Side-chain edits in a nanobody against a bacterial DUF5615 domain-containing protein

The surface covered by this nanobody was a largely hydrophobic patch on a bacterial DUF5615 domain-containing protein. Leucines and valines from helices, strands and the C-terminal tail met there, bordered by charged side chains.

Target sequence: MSLQFLIDENLSNQYCIQLLRRSPQLVVHAIGQEGVPGYGAPDPEILRWCEDNDFVLVTEDRRSMPGHLEAHLAAGGHVPGILTLRPWASMGEVIEELLLLADVAVPDDLRDQLVFIPV

Starting nanobody: QWQLVESGGGLVQAGGSLRLSCTASGRISAFYAMGWYRQTAGNEREWVAYINFVGRTDYADSVKGRFTISRDNAKNTVYLQMNSLKPEDTAVYYCAAEPPSIEGPGSPGNVVSWGQGTPVTVSS

The predicted pose of the binder on its target:
Amino acid sequence: MSLQFLIDENLSNQYCIQLLRRSPQLVVHAIGQEGVPGYGAPDPEILRWCEDNDFVLVTEDRRSMPGHLEAHLAAGGHVPGILTLRPWASMGEVIEELLLLADVAVPDDLRDQLVFIPV
Amino acid sequence: QWQLVESGGGLVQAGGSLRLSCTASGRISAFYAMGWYRQTAGNEREWVAYINFVGRTDYADSVKGRFTISRDNAKNTVYLQMNSLKPEDTAVYYCAAEPPSIEGPGSPGNVVSWGQGTPVTVSS
């Protein structure tokens, strides 16, 4: 099973568009789309949704997300993974790495981890 | 749990070449960086080179231009091509796996898996 990505509400809408143009079979959603958490959803709710639906979260939240992950794990939860953008990240670099991950990674590669990208 | 197995070490004359291989017994996570360290008697392991999952590489200053790291994910194998070898390169070479970190690989404390080591001797 390939990785599935949920794009945080603060990221450009171009992330989903460009990912799907490059890889039409990729499962990627953005917060606020039908069937996923709505705009303004709290991070703990987003993490529960990602666990229940097997989505890797892509976010810019470098400051609060580590604490939310820690709390989620402490409560017995798990996540398929969290990818946090580095401050200097270009969209092009992030898209290339997400496409590579979708091609080469398996779900266990990111389980319960927060990883900064580009690596 | 997967194990790392090195091969390709041996005795070589100064100026010569060797190619080290490191094969994992199981699939290594795509996010892990792979690297090479070396150790001489009485000293701590010294970082030599790394390669991450996108193919980005880096080298210790002492080996830049002479050593090349590469990765074949299909074979679950990392290579170290060592050219223009010097007697100072004599060491036991260890393959290492490092999970992702903010600062990148090259820190021995981040290594979660080591190979058993392959000795390299460079004679003058």

All structures and outcomes were computed, not measured, with each edit's effect inferred from a predicted interface. Residues are numbered sequentially along each chain, without an antibody scheme. Every edit was in the binder, and each mutant was compared with its parent, the best design up to that point.

The first mutant combined V54->S in CDR2 with P99->Q in CDR3. V54 had rested against target E97 and L100, while P99 had no lasting contact. The predicted effect on binding was a large improvement. S54 only grazed those residues, Q99 hydrogen-bonded to target Q113, and the binder shifted, bringing its F53 onto target V104. Either the new bond or reduced bulk beside the helix may have helped. This mutant became the parent.

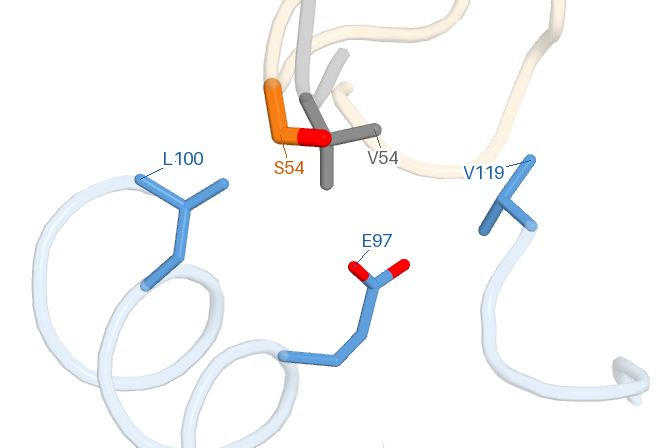
V54->S near target E97, L100 and V119, with the old side chain gray, the new one orange and target residues blue. Each close-up shows one of several predicted models, with close polar atoms joined by dashes; the discussion ignores those that don't recur across predictions.

F31->V changed a CDR1 ring that lay among target L83, L101, A105, D109, L110 and V115. Predicted binding worsened sharply, and the mutant could not be placed reliably on the target. Valine is also hydrophobic, but was probably too short to fill this pocket.

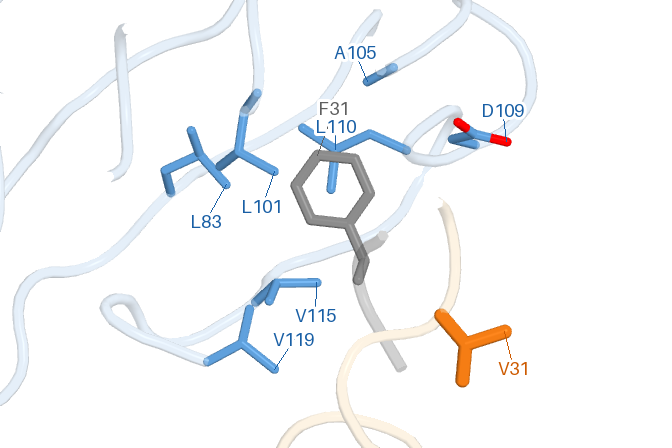
F31->V, laid onto the parent's pose, with target L83, L101, A105, D109, L110, V115 and V119.

N52->T replaced a CDR2 asparagine that touched target V119 and hydrogen-bonded to its backbone. Relative to the parent, the edit improved modelled binding. Threonine kept the packing, while binder R56 took up the backbone bond and binder S54 bonded to target E97, although Q99 lost its bond. The branched side chain may have settled the loop more favorably. The edit was carried forward.

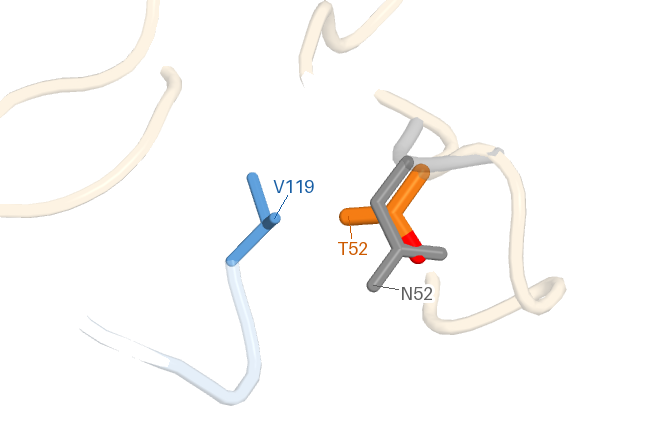
N52->T beside target V119.

P100->A removed a CDR3 ring that leaned on target V115. With this edit, binding was expected to weaken. Alanine only brushed target R86 and F116, and the return of the binder's Q99 bond did not compensate. Proline probably supplied both a nonpolar surface and a restrained backbone.

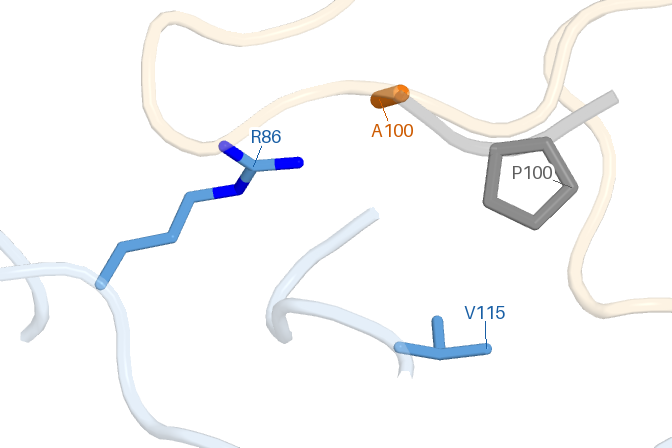
P100->A with target R86 and V115.

S29->G and R56->L came together. S29 had skimmed target D109, and R56 had bonded to the backbone of target V119. The modelled association deteriorated greatly, leaving no dependable pose. A leucine side chain cannot donate a hydrogen bond, and glycine may have loosened CDR1, but their effects could not be separated.

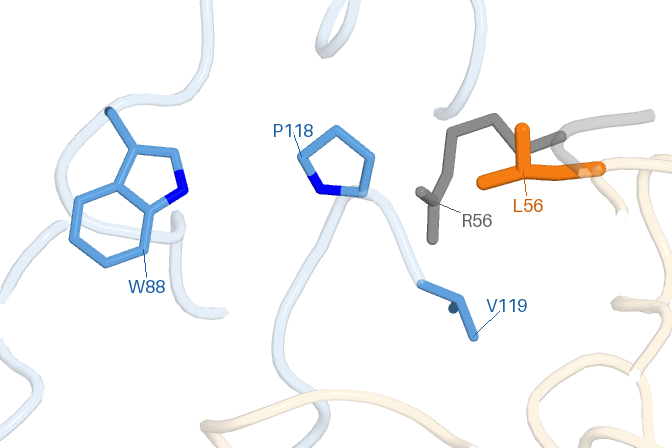
R56->L with target W88, P118 and V119.

M34->I altered a CDR1 residue with no persistent target contact. The predicted result was a wash, and the parent was retained. Isoleucine also stayed clear of the target, which probably explained why this exchange of hydrophobic residues mattered so little.

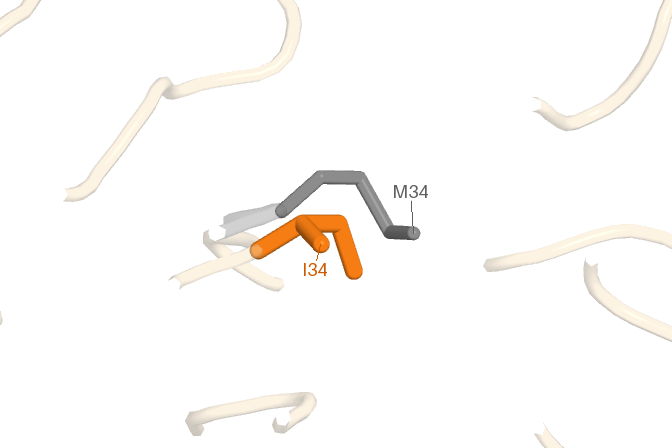
M34->I, with no target residue close enough to be drawn.

T52->S and S54->V changed the residues that packed against target V119 and bonded to target E97, respectively. Computed binding became much worse. S52 still touched V119, but V54 lay against target L100, and in the shifted pose binder F53 left target L100 and binder P100 left target V115. Valine may have crowded the helix, though losing the threonine methyl could also have contributed.

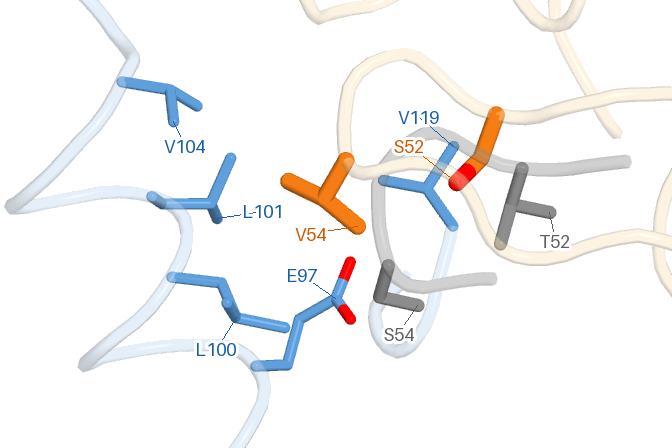
T52->S and S54->V with target E97, L100, L101, V104 and V119.

R27->Y replaced a CDR1 arginine that formed a salt bridge with target D109, bonded to the backbone of target V104 and lay against target V106. The edit reduced predicted binding relative to the parent. Tyrosine still touched V106 and hydrogen-bonded to D109, but offered neither the charge nor the backbone bond, which likely accounted for the loss.

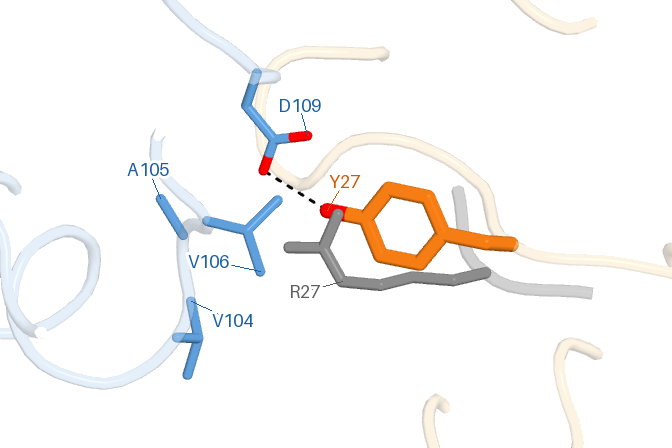
R27->Y with target V104, A105, V106 and D109.

R27->Q changed the same arginine, alongside I102->Y in CDR3, where isoleucine packed against target F116 and bonded through its backbone to target R86. With these edits, binding was expected to fall steeply. Y102 preserved those interactions, but Q27 made no steady contact, and the pose moved, drawing binder F31 off target L83. Loss of the arginine was a plausible cause, although the bulkier Y102 could not be excluded.

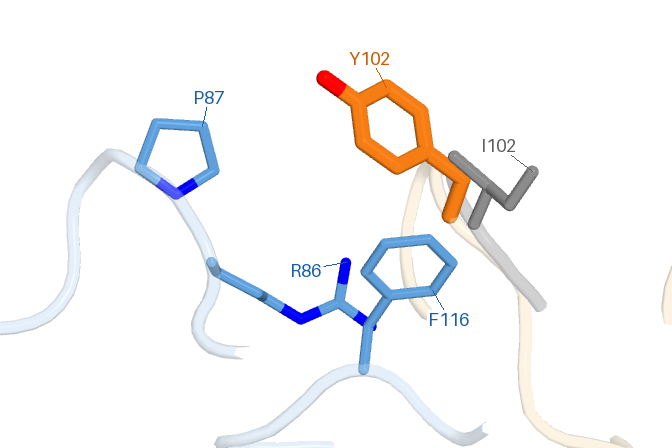
I102->Y with target R86, P87 and F116.

S54->H exchanged the serine bonded to target E97 for a residue with a polar ring. The association seemed to deteriorate in the prediction. Histidine settled against target L100 without bonding to E97, and binder P100 slid from target V115 to V119. Together with the valine variants, this suggested that position 54 suited a small side chain.

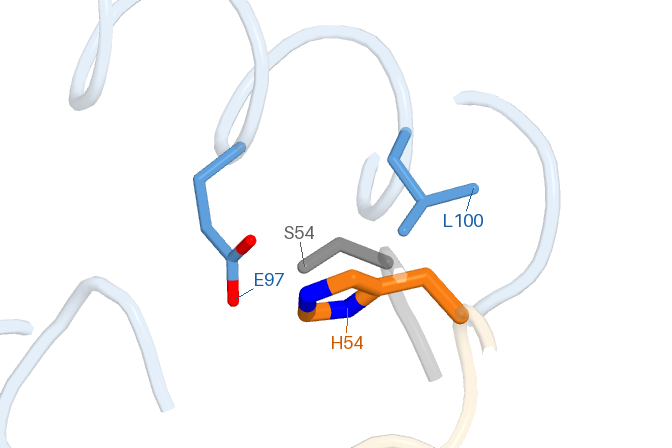
S54->H beside target E97 and L100.

F53->Y was paired with R56->L. F53 had covered target L100 and V104, while R56 held the backbone of target V119. The computed outcome was a severe impairment. The binder adopted a different pose, with Y53 touching only L100 and L56 disengaged. A hydroxyl may have been unwelcome on the nonpolar helix face, but the earlier loss involving R56->L also cast suspicion on the leucine.

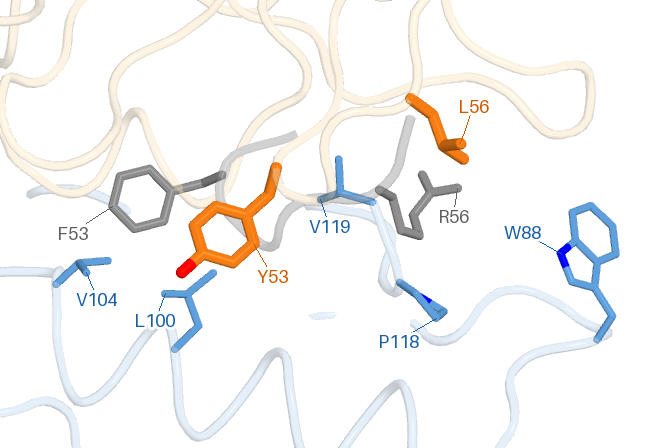
F53->Y and R56->L with target W88, L100, V104, P118 and V119.

A30->P and S101->G edited CDR1 and CDR3 together. A30 had touched target A105, and the backbone of S101 had bonded to target R86. Predicted binding improved. P30 spread across target L101, V104 and A105, while G101 kept the backbone bond, which needs no side chain. Binder Q99 regained target Q113, although S54 lost its bond and T52 its packing. Proline's broader hydrophobic contact was a likely benefit, but glycine's flexibility may have shared the credit. Both edits passed into the parent.

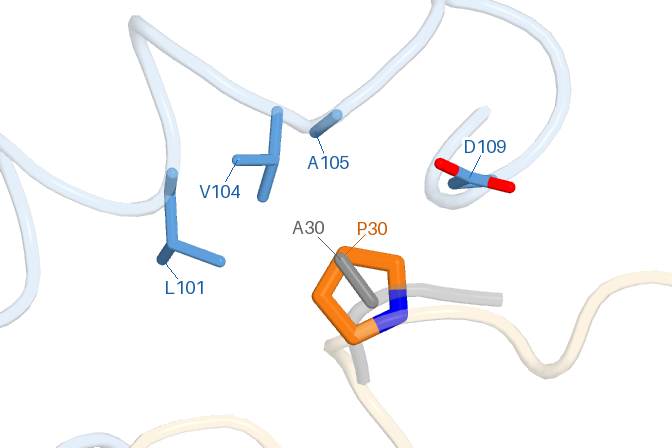
A30->P with target L101, V104, A105 and D109.

P30->R and R56->I replaced that proline on the target helix and the arginine bonded to target V119. Compared with the new parent, modelled binding was greatly reduced, and no reliable pose emerged. A long, charged residue probably fitted the nonpolar patch poorly, while isoleucine could not reproduce the arginine's hydrogen bond. Either might have been enough.

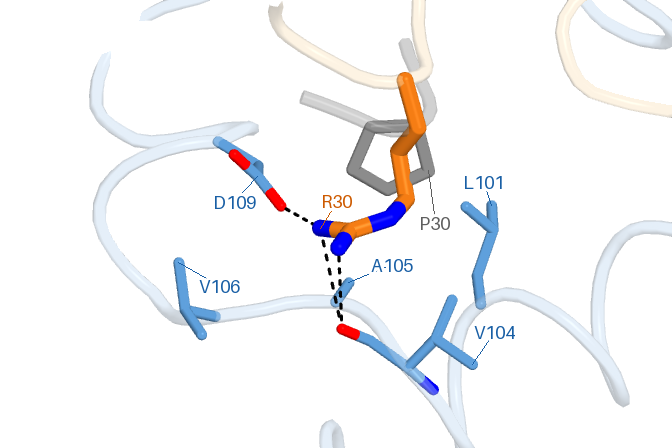
P30->R with target L101, V104, A105, V106 and D109.

R27->Y was then made in this parent, where arginine still engaged target D109 and the V104 backbone. With the edit applied, binding was predicted to decline. Tyrosine touched and hydrogen-bonded to D109 but made no bond to V104. As before, a neutral donor seemed an incomplete substitute for arginine's charged, branched tip.

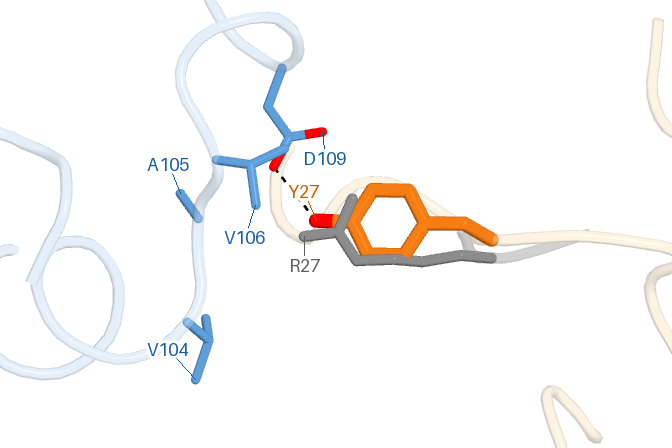
R27->Y near target V104, A105, V106 and D109.

P30->F was combined with G104->E in CDR3. P30 had lain on target L101, V104 and A105, whereas G104 scarcely reached target R86. The computed association deteriorated markedly. F30 left V104 but added target L110 and V119, and E104 bonded to target W88. Meanwhile, binder F31 lost target A105 and binder I102 lost target R62. The contacts did not readily explain so large a drop, though crowding of F31 or strain from replacing glycine was possible.

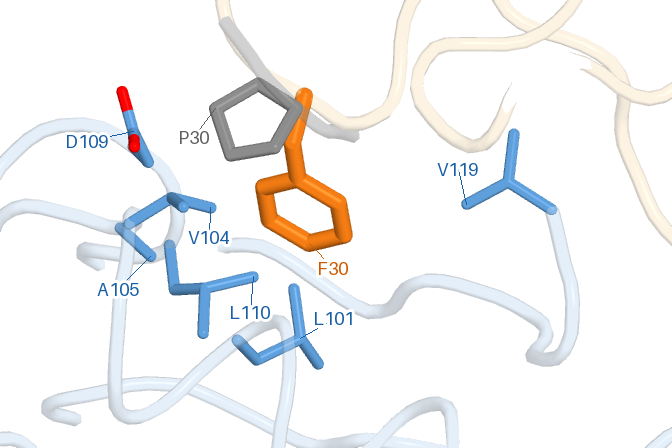
P30->F with target L101, V104, A105, D109, L110 and V119.

P100->Q and P105->I replaced CDR3 prolines that rested against target V119. The prediction for this pair was an impairment. Q100 only skirted target R86, F116 and V119, and I105 had no stable contact. The rings probably shaped the loop against the target's tail, consistent with the earlier result for P100->A.

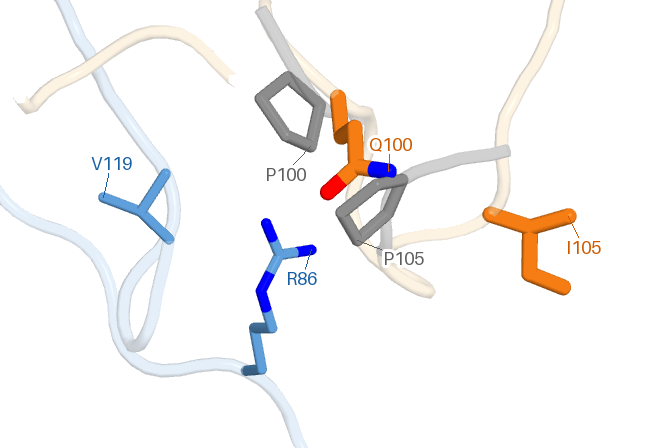
P100->Q and P105->I with target R86 and V119.

R27->Y was next joined by R56->Q, changing the arginine at target D109 and V104 and the one at target V119. Modelled binding worsened greatly. Y27 again bonded to D109, while Q56 found no steady partner. Because R27->Y alone had cost less in the same parent, the additional loss pointed to R56. Glutamine may have lacked the reach or charge to hold the target's C-terminal residue.

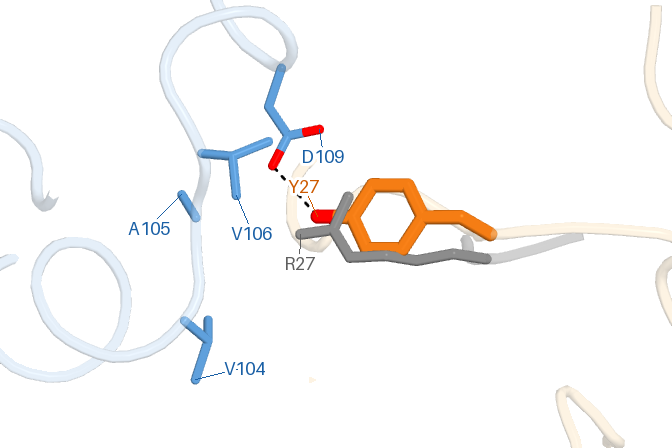
R27->Y beside target V104, A105, V106 and D109.

R27->S and F31->E changed the arginine paired with target D109 and the ring seated in the hydrophobic pocket. Relative to the parent, the edits cut predicted binding drastically, and the binder's placement became uncertain. Serine could not form the salt bridge, and glutamate would presumably have buried a negative charge among leucines and near D109.

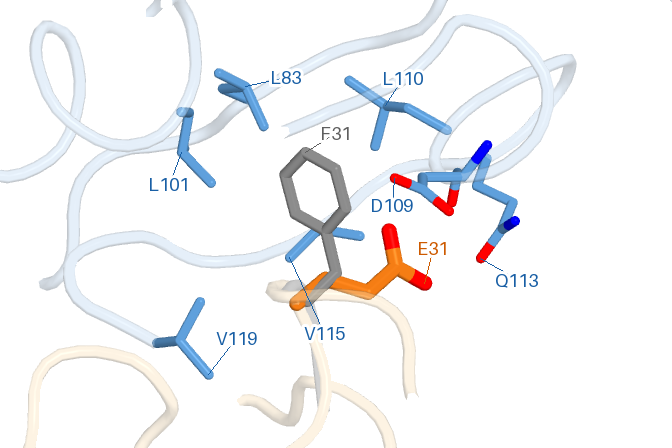
F31->E, laid onto the parent's pose, with target L83, L101, D109, L110, Q113, V115 and V119.

The best design overall carried A30->P, N52->T, V54->S, P99->Q and S101->G. Its interface was modelled with confidence, and its predicted binding was far better than that of the start.

Final nanobody: QWQLVESGGGLVQAGGSLRLSCTASGRISPFYAMGWYRQTAGNEREWVAYITFSGRTDYADSVKGRFTISRDNAKNTVYLQMNSLKPEDTAVYYCAAEQPGIEGPGSPGNVVSWGQGTPVTVSS

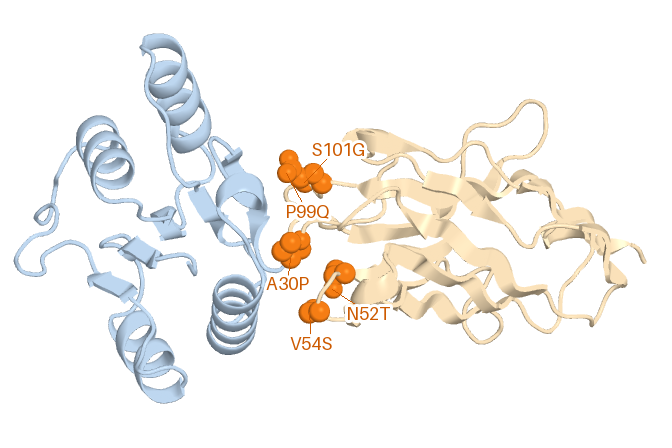
The final complex, with the target pale blue, the binder pale orange and side chains that differ from the start as orange spheres.

On this target, the predictions favored a hydrophobic center flanked by arginines. Binder position 31 called for a large nonpolar ring among target L83, L101, L110 and V115, with P30 and F53 covering the adjacent helix. At the edges, binder R27 paired with target D109 and the V104 backbone, and binder R56 held the backbone of target V119. Threonine was preferred at binder position 52 and a small serine at 54. In the favored CDR3, Q99 bonded to target Q113, P100 and P105 met target V119, I102 covered target F116, and the backbone of G101 and I102 engaged target R86. The predictions argued against shrinking F31, replacing either arginine or P100, and enlarging S54. On the weaker evidence of paired edits, they also discouraged bulk or charge at position 30 and an acid at 31.